Editing a minibinder against the worm protein T02C1.1

The starting design is a 68-residue minibinder with four helices, set against T02C1.1, an uncharacterized RING finger protein from Caenorhabditis elegans. All structures and binding outcomes here are computed, not measured.

Target: MRDEDFCCAVCLDFFVEPCIIECGHSYCRFCIESHLNINEKCPLCRAHTGNPIRNRQLESLTMSYVSSRNISTEYYERMKSYQKKLLLQNRALVIIWTELNKRPGHSTELCNLVRNVQDEELKSEIMWQVKQQVGVGLEHTGDLQEENVTIRLKNSSSQQ

Starting design: MAEVKRELGEFIQRVLDSGGSLKRGGFMLFNAFRYDLPPDVADAAEEASERDDGERVFAILKAFAASN

Structure prediction before any mutation:
Amino acid sequence: MRDEDFCCAVCLDFFVEPCIIECGHSYCRFCIESHLNINEKCPLCRAHTGNPIRNRQLESLTMSYVSSRNISTEYYERMKSYQKKLLLQNRALVIIWTELNKRPGHSTELCNLVRNVQDEELKSEIMWQVKQQVGVGLEHTGDLQEENVTIRLKNSSSQQ
Amino acid sequence: MAEVKRELGEFIQRVLDSGGSLKRGGFMLFNAFRYDLPPDVADAAEEASERDDGERVFAILKAFAASN
């Protein structure tokens, strides 16, 4: 067996908590959840993903292979890093989603949440996720500045 | 563990106050707390999530947050 047989196509590293989607492809939970916040299609074949389901068999095989290569310490450190990123991202998403439910139009709290996030990669991902969930384009007068970003909610009952 | 229950309780109340779907709220709360839960709670929530039963996921998390 080769390393490539146990690697996620998105992160190009060993599977961490692999999930399988409807088309049969598998990705790390972090990789597929982050992708689905942007695009509902499989990263490899673009088929509809459905709900990702934990691939316990691939997880077990990957962990056994990693152990046989004596790289378990690095693997578990990366797993903990992915888990921490997922927790932070997903807690931010709960806050955003609950604020959108209260105030389906414009939300000052959402703007403040984005403004106060210091990790620029996380900030960009949150802004993208808000755009996808509410179907809103960011409107700017030609000068794109973070403090001038306005988030508008897409008010359509057919888009639940 | 007491800190996790307190934080989860705050997030549960946020979902309830928002008027949002308990089904979607259940899935989102589990994703936000997945790695902080005891194994038995996480396993039960995972099983319910795999059945697309987000209201059950919500109920499991609410019971855990309220437990002593």

The binder's first two helices lie along a target helix. Binder Phe11, Val15 and Met28 cover a hydrophobic stretch made of Leu93, Val94, Ile95 and Trp97, while binder Glu7 and Asp36 form salt bridges with the target's Arg91. The third helix brings acidic side chains to target Arg29 and Arg56. Each trial edits the template, meaning the best design so far.

Trial 1 makes G20M and Y35N. Binder Gly20, in a loop, grazes target Trp97 and Asn101. Tyr35, on the second helix, hydrogen-bonds to target Glu17 and rests against Gln83, Leu86 and Leu87. The predicted outcome is a large loss of affinity. Met20 reaches target Trp97 and Thr98, but Asn35 hardly touches the tyrosine's old partners. Losing the aromatic ring is the likely cause, though the edits are not separated.

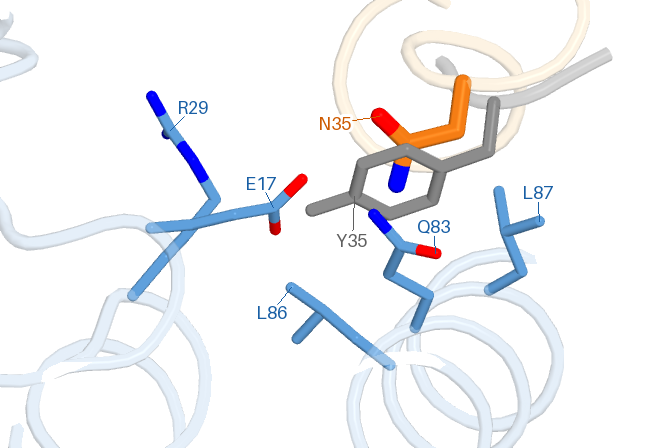
Y35N, with the old side chain gray, the new one orange, and target residues including Glu17, Gln83 and Leu87 blue. Here and below, any dashes link polar atoms that lie close in one sampled model; only those that persist from model to model count as bonds in the text.

Trial 2 makes M28L, N31R and L61F. On the second helix, Met28 covers target Leu93, Val94 and Trp97, and Asn31 meets target Asn90. Leu61, on the fourth, has no lasting contact. With these edits, the predicted verdict is impaired binding. Leu28 keeps only Trp97, while Arg31 adds a salt bridge to target Glu33 and hydrogen bonds to Asn37 and Asn90. These mixed changes identify no culprit.

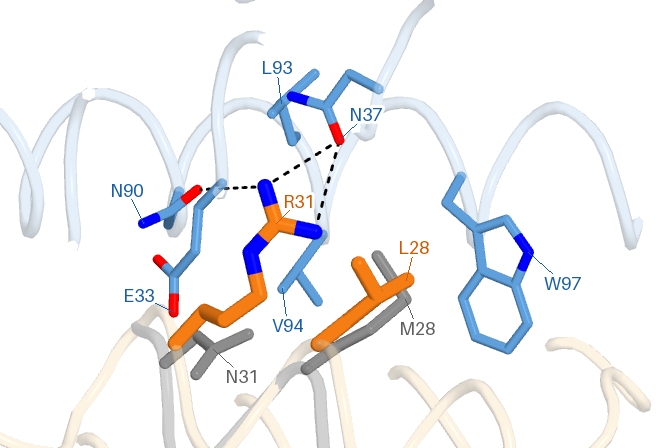
N31R and M28L, with target Glu33, Asn37, Asn90 and Trp97.

Trial 3 makes S21I, F33D and R34H. Binder Ser21, in a loop, brushes target Trp97, while Phe33 and Arg34 on the second helix lean on target Arg91 and Arg29 respectively. Computed binding is far down on the template. No reliable pose emerges, so there are no new contacts to explain the drop.

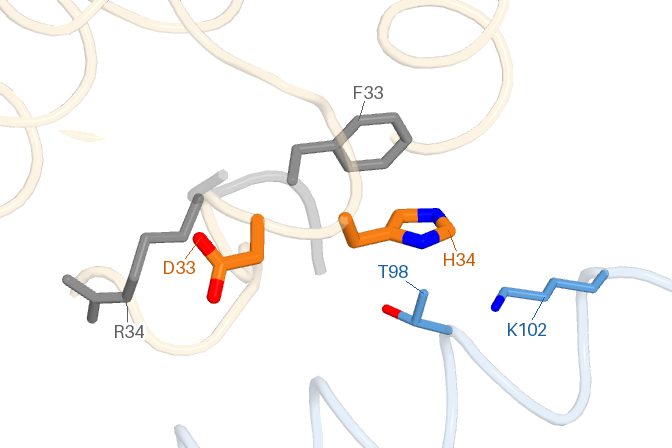
R34H and F33D, with the old binder laid onto the new pose, and target Thr98 and Lys102.

Trial 4 makes R24Q, N31R and D52N. Binder Arg24, on the second helix, lies against target Trp97, and Asn31 against target Asn90. The binder's loop residue Asp52 has no steady partner. The model expects improved binding, and this becomes the template. Gln24 and Arg31 keep the old contacts, and binder Arg34 gains a salt bridge to target Glu33. That bridge may help, but no single edit can take the credit.

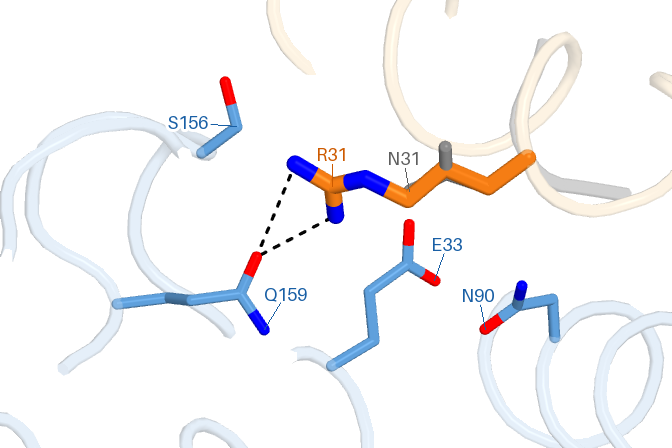
N31R, with target Glu33, Asn90, Ser156 and Gln159.

Trial 5 makes F11E, R14M and L29K. On the first helix, Phe11 sits on target Arg91, Val94 and Ile95, while Arg14 touches target Ile95 and Thr98 and pairs with Glu99. Binder Leu29 skims target Val94. Predicted binding strength is far lower than the template's. The binder adopts a different pose, with Glu11 at target Met127 and Lys131 and Met14 out of contact. Putting charges against a hydrophobic patch plausibly spoils the original fit.

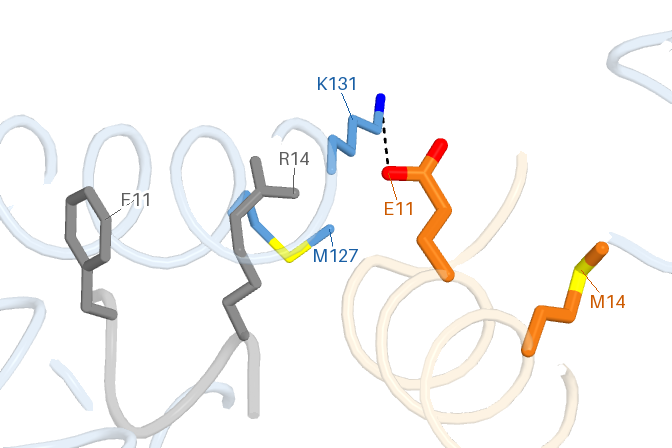
F11E and R14M, with the old binder laid onto the new pose, and target Met127 and Lys131.

Trial 6 makes F27S and A32T on the second helix. Phe27 has no stable contact, and Ala32 nestles against target Asn90 and Arg91. The modelled complex is about as tight as before, so the template stays. Thr32 keeps both neighbours and hydrogen-bonds to the Asn90 backbone, while Ser27 remains free. There seems to be room for a slightly larger residue at position 32.

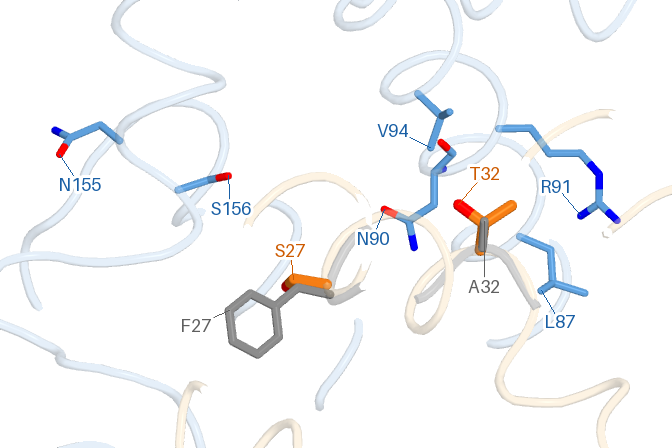
A32T and F27S, with target Leu87, Asn90, Arg91 and Val94.

Trial 7 makes G20T, M28F and R34W. Binder Gly20 grazes target Trp97 and Asn101, and Met28 covers the hydrophobic stretch. Binder Arg34 sits between target Arg29 and Glu33. The prediction is essentially no change in affinity. The pose shifts, and the new side chains make only glancing contact. Fresh salt bridges from binder Glu46 to target Arg54 and Arg56 may compensate.

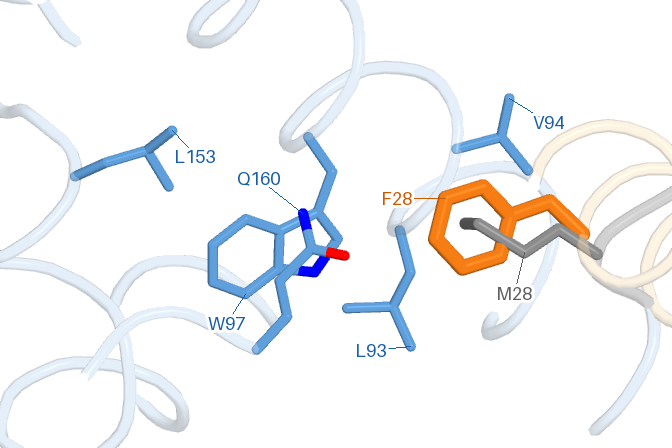
M28F, with target Leu93, Val94, Trp97 and Gln160.

Trial 8 makes Q24R, M28L and D43E. Binder Gln24 and Met28 share target Trp97, while Asp43, on the third helix, has no regular partner. The computed verdict is little change in binding. Arg24 adds a hydrogen bond to target Ser157, and Glu43 pairs with target Arg54 and Arg56. Leu28 holds only Trp97. Surface salt bridges often yield little because water competes for the charges, which may apply here.

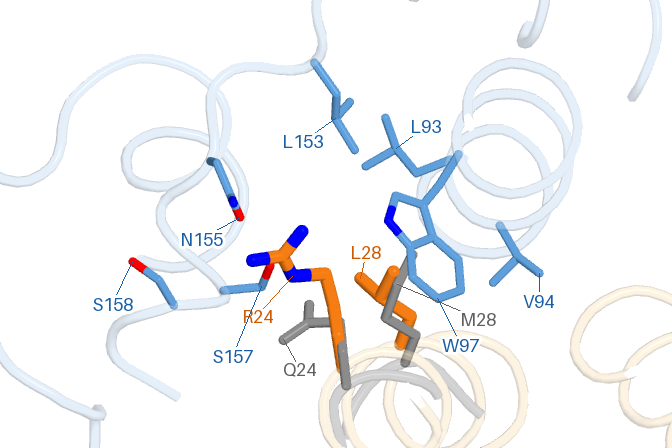
Q24R and M28L, with target Leu93, Val94, Trp97 and Ser157.

Trial 9 makes G20S, D43W and E50I. In the binder, Gly20 lies near target Trp97 and Asn101, Asp43 is unengaged, and Glu50 rests on target Ile53. Predicted binding is roughly flat, leaving the trial 4 template in place. Ser20 touches Trp97 and hydrogen-bonds to Asn101, Trp43 brushes target Arg56, and Ile50 loses contact. Small gains and losses may cancel.

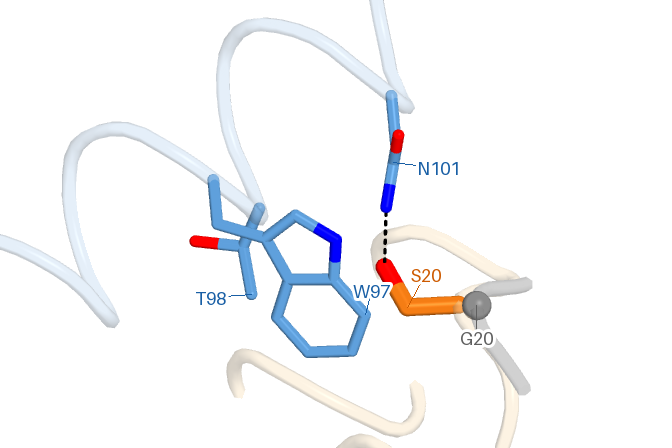
G20S, with target Trp97, Thr98 and Asn101.

Trial 10 makes Q24E and M28L. Both old residues touch target Trp97, and the methionine also reaches Leu93, Val94 and Leu153. The model expects improved binding, and both edits enter the template. Glu24 and Leu28 each lie against Trp97 alone. The contacts do not explain the gain, but evidently a wider footprint need not give a better prediction.

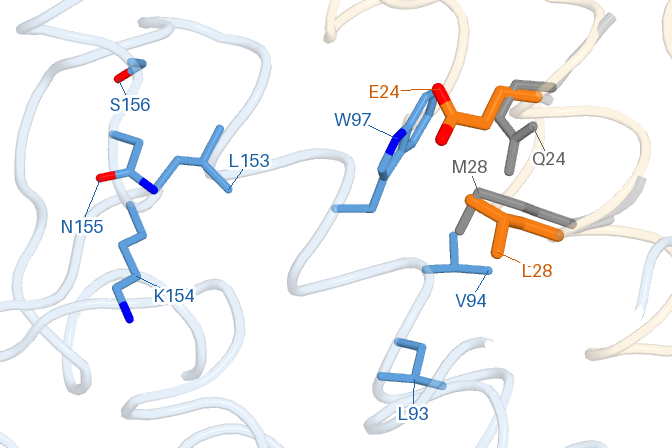
M28L and Q24E, with target Leu93, Val94, Trp97 and Leu153.

Trial 11 makes E24Q, L28M and E55D. Binder Glu24 and Leu28 sit on target Trp97, and Glu55, on the fourth helix, has no lasting contact. Predicted binding strength is probably lower than the template's. Met28 regains target Leu93 and Val94, and Gln24 hydrogen-bonds to the target backbone from Asn155 to Ser157. Asp55 stays unengaged. The result fits with undoing the previous trial, though the contacts offer no reason.

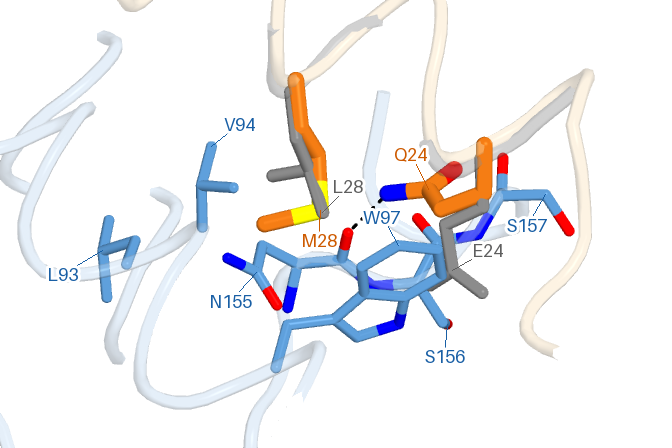
E24Q and L28M, with target Trp97, Asn155, Ser156 and Ser157.

Trial 12 makes E24Q and L28M, again at target Trp97, along with A65V at a fourth-helix position with no steady contact. The modelled complex is weaker. Met28 spreads over the hydrophobic stretch, Gln24 now finds the backbone of target Glu147, and Val65 stays free. The shared reversal is the likeliest cause in both trials, and the shifting partners near the target's C-terminus look undependable.

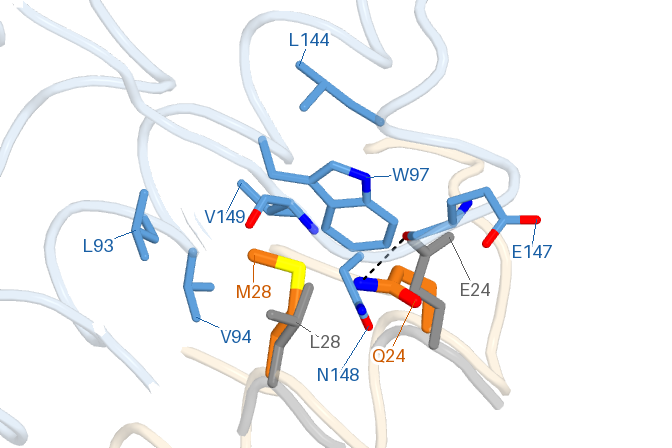
E24Q and L28M, with target Val94, Trp97, Glu147 and Val149.

Trial 13 makes E3R, E24Q and D40E. Binder Glu24 touches target Trp97, while Glu3 and Asp40, on the first and third helices, have no stable partners. The predicted outcome is about the same affinity. Gln24 keeps Trp97 and adds target Gln160, and binder Arg31 gains polar contacts with target Glu33, Asn37 and Asn90. A negative charge at position 24 appears dispensable, at least alongside these edits.

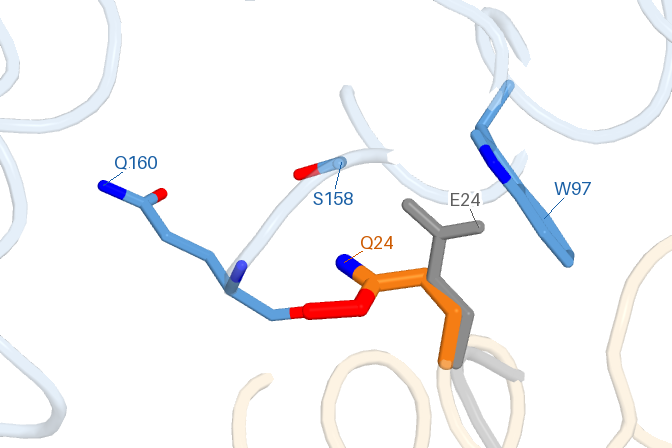
E24Q, with target Trp97, Ser158 and Gln160.

Trial 14 makes E24Q and Y35H. Binder Glu24 rests on target Trp97, and Tyr35 on target Glu17, Gln83, Leu86 and Leu87. The computed verdict is no real change in binding, so the trial 10 template stays. Gln24 again reaches target Gln160. His35 loses Leu86 but keeps the other partners and the Glu17 hydrogen bond. Set beside the asparagine in trial 1, this suggests the site suits a ring that can hydrogen-bond.

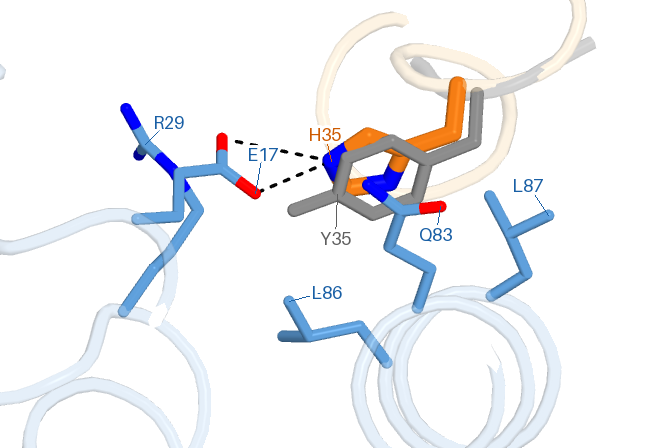
Y35H, with target Glu17, Gln83, Leu86 and Leu87.

Trial 15 makes E24Q, L28M and D36L. Binder Glu24 and Leu28 touch target Trp97, and Asp36, on the second helix, pairs with target Arg91. Predicted binding is slightly up, and this becomes the template. Gln24 keeps Trp97, Met28 regains target Leu93 and Val94, and Leu36 trades the salt bridge for contact with target Leu87. Only D36L separates this design from the lower-ranked trial 4 template, so that edit earns the credit. It likely extends the hydrophobic contact while binder Glu7 still pairs with Arg91.

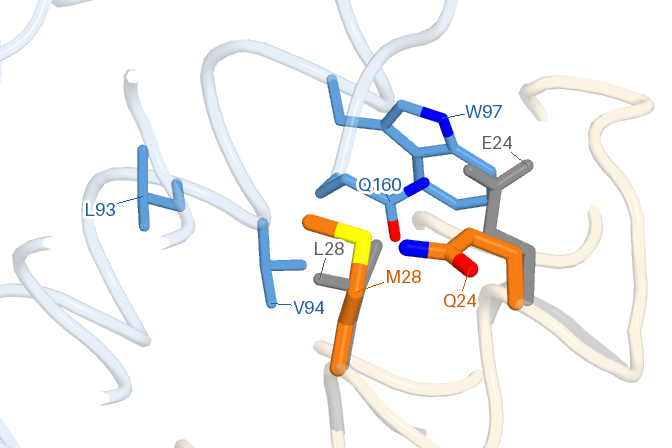
L28M and E24Q, with target Leu93, Val94, Trp97 and Gln160.

The trial 15 design is the best overall. It carries R24Q, N31R, D36L and D52N, has a confidently modelled interface, and is predicted to bind far better than the start.

Final design: MAEVKRELGEFIQRVLDSGGSLKQGGFMLFRAFRYLLPPDVADAAEEASERNDGERVFAILKAFAASN

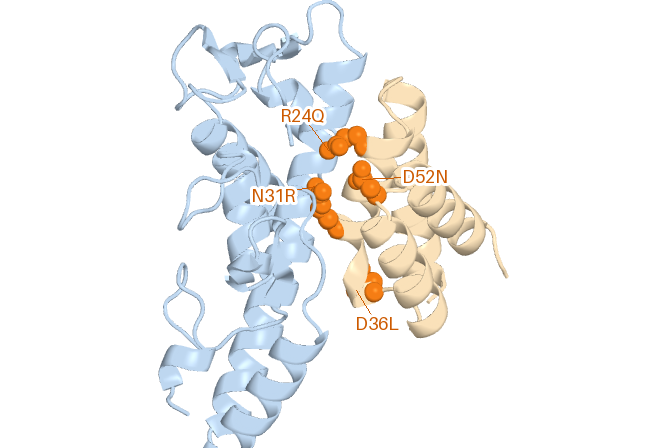
The final complex, with the target pale blue, the binder pale orange, and side chains that differ from the start as orange spheres.

The predictions favor a binder that covers the target helix from Gln83 to Glu99. In the best design, binder Phe11, Val15 and Met28 supply hydrophobic contact around target Val94 and Trp97, and leucine also serves at position 28. Position 35 appears to want a hydrogen-bonding ring, either tyrosine or histidine, position 36 prefers leucine to aspartate, and position 32 accepts alanine or threonine. Around this core, binder Glu7, Arg14, Arg34 and Glu46 meet opposite charges, Arg31 lies against target Asn90, and position 24 tolerates several long polar side chains.

The predictions argue against acidic replacements for binder Phe11 or Phe33 and against a small polar residue at position 35, although each was tried only alongside other edits. They also give little reason to chase extra salt bridges at the rim or hydrogen bonds to the target's C-terminal end.